The target is a YybH family protein from an unclassified Ruegeria, possibly a single domain of it: MRKLLTLGAFALTATAAFADDPVAELNAVNDAFNAGIAEQDVQGLLGLYRENTMWIEPGKPMTEGLDEARKLFEFVTSKNGDVTHSINHLFVSDDASLAVMIGDVNVKIESAGIDGHGTYLYVLDQVDDEWKIIGDMWNQVAE

The starting binder is a nanobody of 113 residues: EVQLVESGGGVVQPGGSLRLSCVASRIISSNSMFAWYRQTPGNQRDWLATIVTPDFQDYADSVKGRFTVSRDNAKNTVYLQMNSLRPEDTALYYCRDIGRYYWGQGTLVTVSS

A model of the two together, with the target as the first chain:
């Protein structure tokens, strides 16, 4: 947002316009997840999450923290599993401090006989210009 | 339609063991996740254990180390091995295919001296 009086004095508003693309930034989080799975990078995957992330698996109580995520990512990567997230919906708060991402997950782990799909839901917050997952919920579609 | 039938409940003394079975009416898919729950009168069902694969299971703290969930897809069966049973384990026990939201009749476990 530039003032009409001075363009140079308000380059800050142009910079803010370039920095305010939360859709691109949230797509980058999704891309980082898919890359982390493909590269078997458990630490990189965990780095997408806040330390006190709410973790919501089907059929069991919610947990907090990274322990369940680490257990799952270690299992998937140890089996050379393929997990892919594709975004369907993004909802971003007016001030770009909070977002909800909903999409499709596909899972293939040949050694375990798994070839399934479902829906994932992220709640993310932006702190210090960085989006992190604060809630992760998913289901699996019954065959 | 797929139905799950729990069995193997009974009366046992504290410290004893029981093995519960959950038999599906159709072939169990390797993609299916199964869980065990229990319910006491007047309370909500409590989650106990989940099995995704033979190598990937999870347990509630109240039963960890005492209960073991397992699956045999060739027999269309999920098991709950319950060891070191306590009076507070007395409940109606249910299994569920997590992708399906049906409850069976359950199987009653009574732990009494």
């Amino acid at each position: 947002m530039r003032k009409l009086l001075t363009l140079g004095a308000f380059a800050l508003t142009a910079t803010a316009a370039f920095a305010d693309d939360p859709v691109a930034e949230l797509n980058a989080v999704n891309d980082a997840f898919n890359a982390g799975i493909a590269e078997q990078d458990v630490q990189g995957l965990l780095g997408l999450y806040r330390e006190n992330t709410m973790w919501i698996e089907p059929g069991k109580p919610m947990t907090e923290g990274l322990d369940e995520a680490r257990k799952l990512f270690e299992f998937v990567t140890s089996k050379n599993g393929d997990v892919t997230h594709s975004i369907n919906h993004l909802f971003v708060s007016d001030d770009a401090s909070l977002a909800v991402m909903i999409g499709d997950v596909n899972v293939k782990i040949e050694s375990a006989g798994i070839d399934g799909h479902g829906t994932y839901l992220y709640v993310l917050d932006q702190v210090d210009d960085e989006w992190k997952i604060i809630g992760d919920m998913w289901n699996q579609v019954a065959e | 339609e797929v139905q799950l039938v729990e069995s193997g409940g009974g009366v046992v003394q504290p410290g004893g063991s029981l093995r519960l079975s959950c038999v599906a009416s159709r072939i169990i898919s390797s993609n299916s996740m199964f869980a065990w729950y229990r319910q006491t009168p007047g309370n909500q069902r409590d989650w106990l254990a989940t099995i995704v694969t033979p190598d990937f299971q999870d347990y509630a703290d109240s039963v960890k180390g005492r209960f073991t969930v397992s699956r045999d897809n060739a027999k269309n069966t999920v098991y709950l091995q319950m060891n070191s049973l306590r009076p507070e384990d007395t409940a109606l026990y249910y299994c569920r295919d997590i992708g399906r939201y049906y409850w069976g009749q359950g199987t009653l476990v009574t732990v009494s001296s």

The site combines target helix residues (E68, K71, L72, F75, K79, A112), strand residues (G113 to G116, W138 to Q140) and loops (P58 to P61, A142, E143). The nanobody meets it with its CDR loops and part of its framework. Numbering runs sequentially along each chain, without an antibody scheme. All structures and effects on binding described here are computed by a model, and none is measured in a laboratory.

What happens with F56G in the binder's CDR2? The F56 ring rests against target K71, L72 and F75, and glycine has no side chain.

Prediction: affinity falls sharply, and the model cannot place the binder reliably. The ring probably anchors CDR2 by covering the nonpolar parts of these helix residues. The starting design remains the current lead.

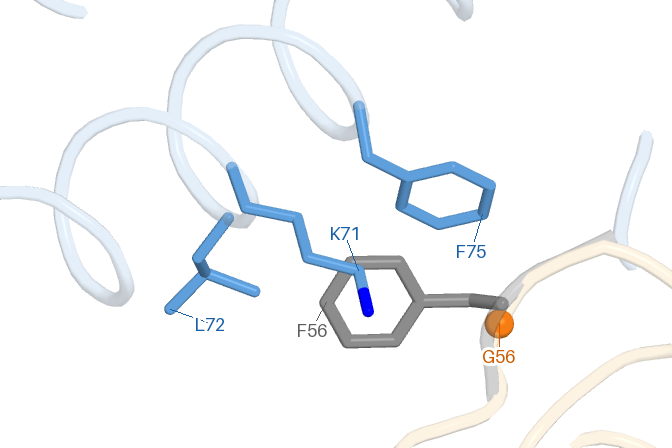
F56G, laid onto the earlier pose beside target K71, L72 and F75, with the old side chain gray, the new residue orange and the target blue. Here and below, any dashes link polar atoms that lie close in one sampled model; only those that persist from model to model count as bonds in the text.

How does a design with T53V and D58R fare, both in CDR2? Binder T53 touches target F75, while D58 forms salt bridges with target K60 and K71 and lies near the like-charged E68.

Prediction: this is a far poorer predicted binder, with no dependable pose, and it is dropped. An arginine facing the lysines plausibly turns attraction into repulsion, although the pair leaves each substitution's share unknown.

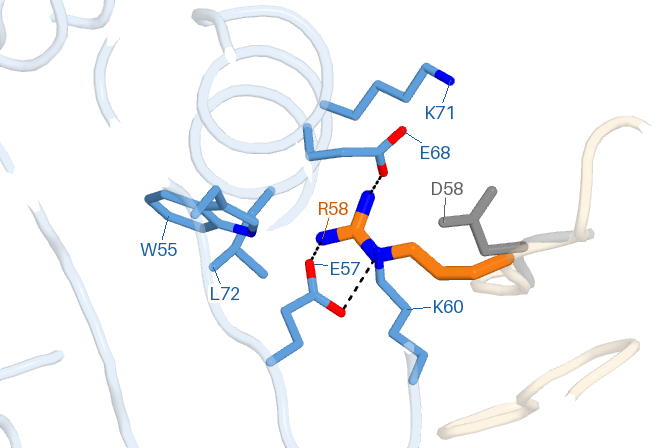
D58R among target W55, E57, K60, E68, K71 and L72.

What about S30Y together with F56Y? Binder S30, in CDR1, sits against target G113 and hydrogen-bonds to its backbone, while F56 covers K71, L72 and F75.

Prediction: predicted affinity is about the same, so the current lead stays. Y56 keeps the helix contacts, whereas Y30 loses the hydrogen bond and only grazes G113. That bond appears dispensable, unless the substitutions offset each other.

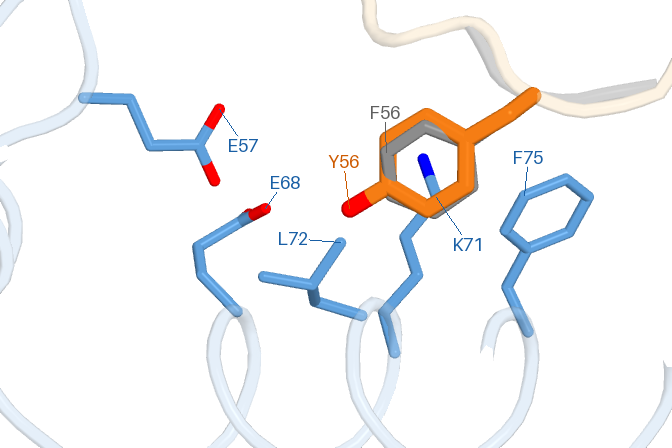
F56Y beside target E57, E68, K71, L72 and F75.

How do D55S and F56R act together? In CDR2, D55 forms a salt bridge with target K79, and neighbouring F56 lies on K71, L72 and F75.

Prediction: the pair is expected to hurt badly, yields no trustworthy pose and is discarded. It removes an acid and an aromatic ring while bringing positive charge toward a lysine-bearing helix. Any of these could contribute.

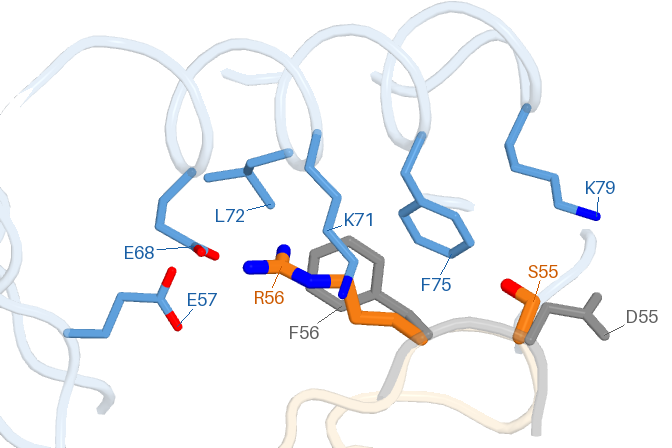
F56R and D55S, laid onto the earlier pose near target E57, E68, K71, L72, F75 and K79.

What does S30N do by itself? The binder's serine contacts target G113 and hydrogen-bonds to its backbone, and asparagine offers a somewhat longer polar side chain.

Prediction: predicted affinity rises greatly, and this design becomes the current lead. N30 hydrogen-bonds to the backbone of target A112 instead. The amide may reach a better-placed partner, though this exchange alone hardly explains so large a gain.

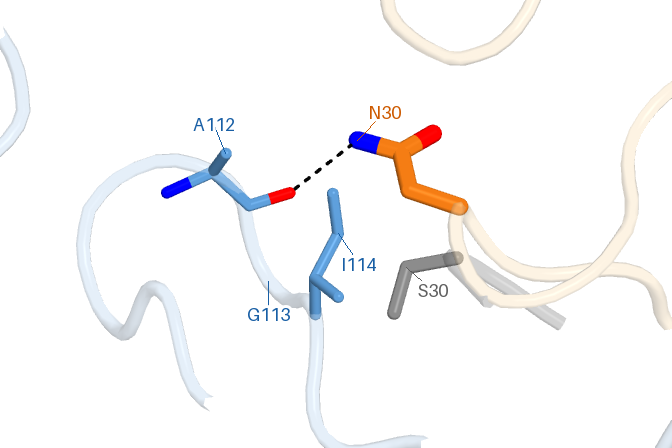
S30N next to target A112, G113 and I114.

What follows from G99F in CDR3? The binder's glycine only brushes target Q140 and A142.

Prediction: predicted affinity is higher, and G99F joins S30N in the current lead. The ring lies against target P58, Q140 and A142, although binder T53 loses a contact it had made with target I114. Phenylalanine probably fills space that glycine leaves empty and buries more nonpolar surface.

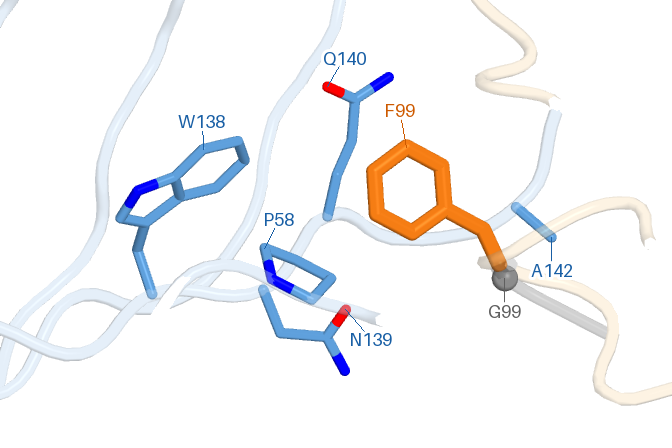
G99F with target P58, W138, N139, Q140 and A142.

How does F56Y behave alone on this background? It adds a hydroxyl to the CDR2 ring that sits on target K71, L72 and F75.

Prediction: there is little change in predicted affinity, and the current lead keeps F56. Tyrosine touches the same residues, suggesting that the ring does the work and the hydroxyl adds little.

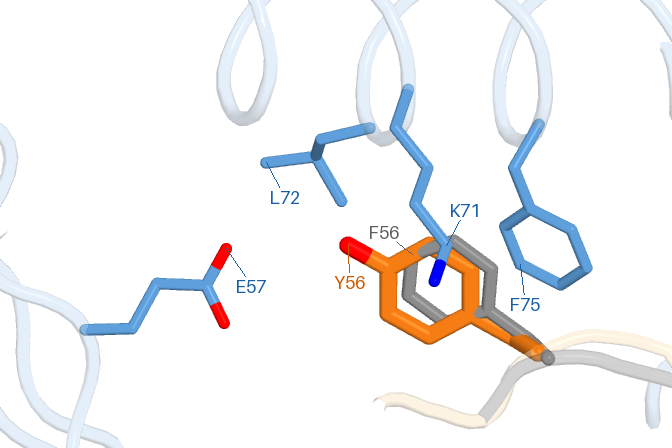
F56Y against target E57, K71, L72 and F75.

What is the effect of N31Y in CDR1? Binder N31 hydrogen-bonds to the backbone of target D115, and its own backbone bonds to target Q140.

Prediction: predicted affinity falls steeply, no convincing pose emerges, and N31 stays. The large ring likely cannot fit where asparagine tucks against the strand.

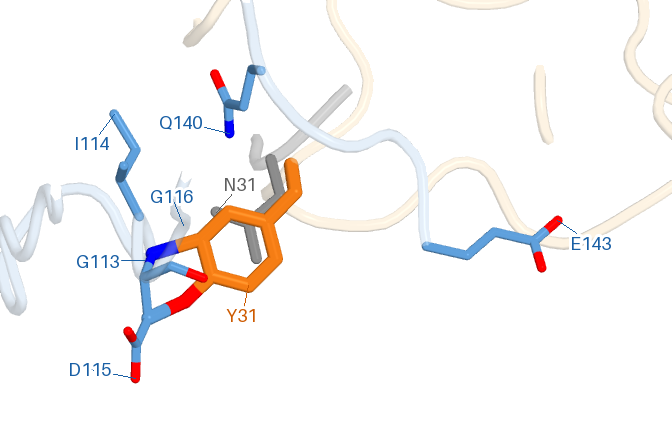
N31Y near target G113, I114, D115, G116, Q140 and E143.

And what of N31S? Here a shorter polar residue replaces the asparagine that links the binder to target D115 and Q140.

Prediction: the design is about level with the current lead in predicted affinity and is not adopted. S31 preserves both hydrogen bonds and touches target E143. Binder S32 also gains a hydrogen bond to E143, and F99 reaches target N139. Serine seems to fill the same role as asparagine, and the extra contacts bring no clear benefit.

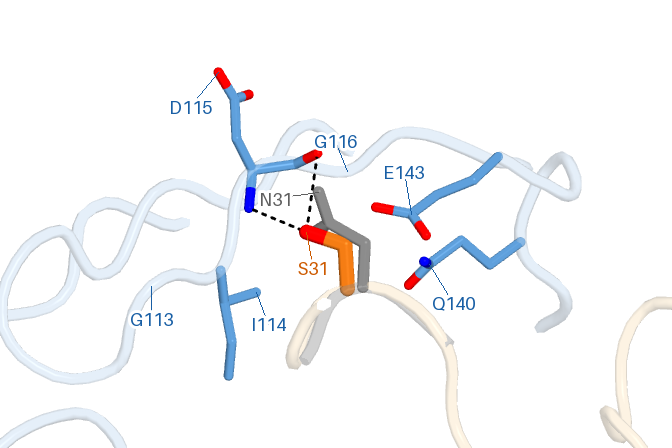
N31S alongside target G113, I114, D115, G116, Q140 and E143.

What comes of S32D in CDR1 combined with Y101N in CDR3? Binder S32 has no consistent contact with the target, and Y101 only skims target N139.

Prediction: this is a better predicted binder, and both substitutions enter the current lead. Neither new residue holds a lasting contact, but binder F99 now also rests on target W138. The benefit may be indirect, through loop shape, and cannot be assigned to either substitution alone.

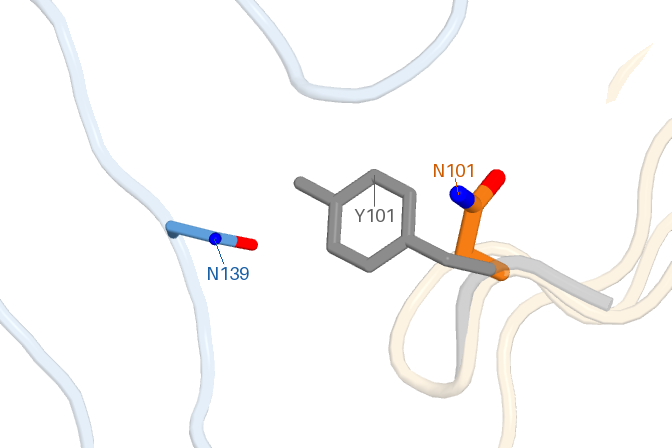
Y101N beside target N139.

How does N31R fare? Binder N31 now lies against target D115 as well as bonding to its backbone and to Q140, and arginine is long and positively charged.

Prediction: predicted affinity is lower, so the current lead is unchanged. R31 still touches D115 and forms salt bridges with D115 and E143, but the earlier hydrogen bonds vanish, and binder M33 and F99 both lose target W138. The long side chain probably disturbs the close fit by more than charge pairing repays.

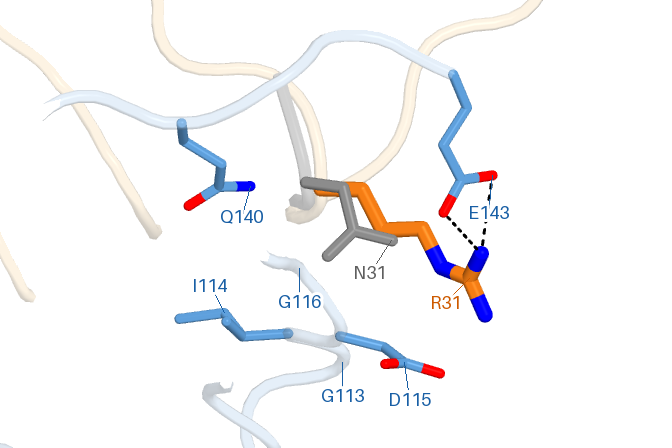
R31 from the N31R substitution, with target G113, I114, D115, G116, Q140 and E143.

What happens with F56Q? A flexible polar side chain replaces the CDR2 ring lying across target K71, L72 and F75.

Prediction: the substitution is expected to hurt severely and is set aside. Q56 retains only F75, and binder M33 loses target W138, while N31 picks up target I114. As with glycine, the likely cause is the missing broad, nonpolar face that phenylalanine and tyrosine both supply.

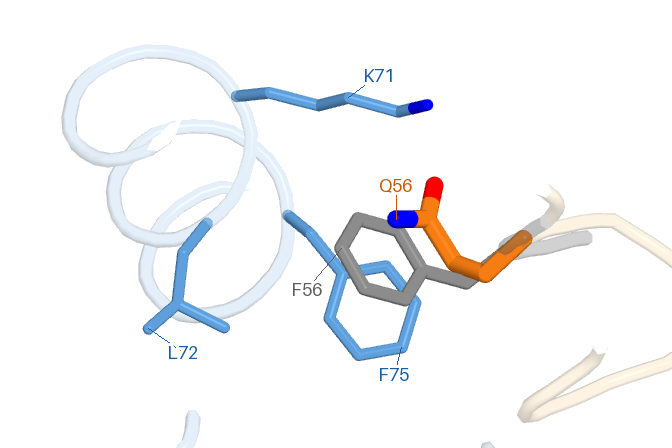
F56Q facing target K71, L72 and F75.

What does D58N do? It keeps the shape but removes the charge of the CDR2 aspartate, which pairs with target K60 and K71 and sits close to E68.

Prediction: predicted affinity is much lower and the pose becomes uncertain, so D58 is retained. Attraction to the lysines apparently outweighs any repulsion from E68. This also supports the charge explanation for the design containing D58R.

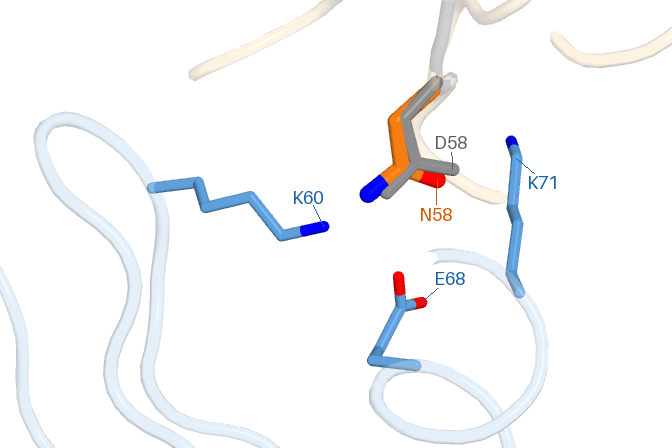
D58N, laid onto the earlier pose near target K60, E68 and K71.

How does the binder respond to N31W? The largest side chain replaces the CDR1 asparagine that touches target D115 and hydrogen-bonds to it and to Q140.

Prediction: this is a much poorer predicted binder and is not kept. W31 spreads over target V107, I114, G116, H117 and Q140 and hydrogen-bonds to the V141 backbone. However, the original bonds disappear and binder F99 loses target W138. As with tyrosine and arginine, bulk seems to spoil the fit, even when it adds contacts.

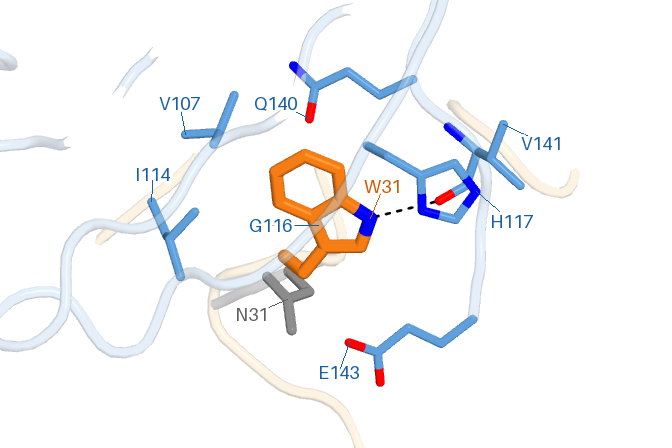
N31W among target V107, I114, G116, H117, Q140, V141 and E143.

What is the result of Q57V in CDR2? Binder Q57 hydrogen-bonds to target K71 through its backbone.

Prediction: predicted affinity holds about steady, and the current lead keeps Q57. Valine makes the same bond, presumably because a backbone contact depends little on the side chain.

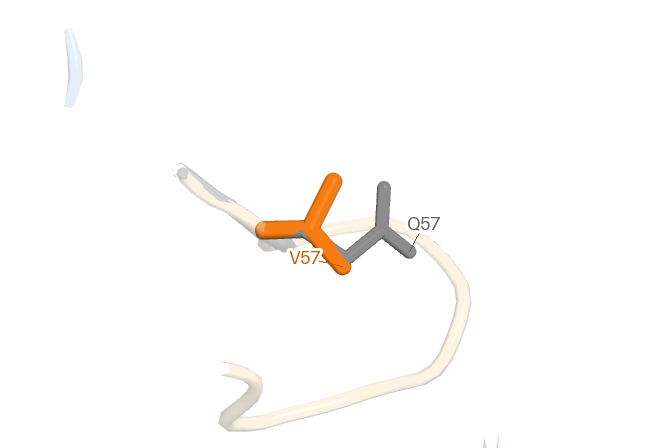
Q57V, with no target residue near enough to be drawn.

The best design overall carries S30N, S32D, G99F and Y101N. It has a confidently modelled interface and far higher predicted affinity than the starting nanobody.

Its sequence is: EVQLVESGGGVVQPGGSLRLSCVASRIISNNDMFAWYRQTPGNQRDWLATIVTPDFQDYADSVKGRFTVSRDNAKNTVYLQMNSLRPEDTALYYCRDIFRNYWGQGTLVTVSS

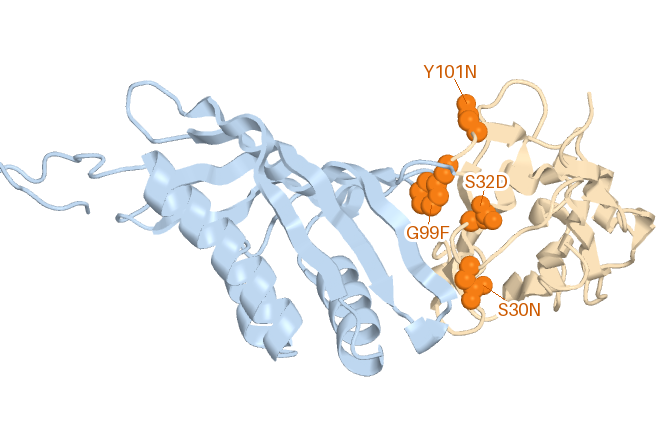
The whole final complex, with the target pale blue, the binder pale orange and the side chains that differ from the start as orange spheres.

For this target, the predictions favor an aromatic ring at binder position 56, either phenylalanine or tyrosine, over target K71, L72 and F75, and a negative charge at 58 for target K60 and K71. In CDR1 they favor asparagine at 30, reaching the target's A112 backbone, and a small polar residue at 31, asparagine or serine, beside target D115 and Q140. In CDR3, phenylalanine at 99 suits the surface formed by target P58, W138, Q140 and A142. Binder D32 and N101 are favored as a pair, while position 57 tolerates valine. The salt bridge from binder D55 to target K79 persists, as do the framework contacts of Y37 and W47 with the target's G59 to P61 loop, but their individual worth is untested. The predictions argue against losing the ring at 56, removing the charge at 58, or placing a bulky residue at 31, even one that offers new salt bridges or wider contact.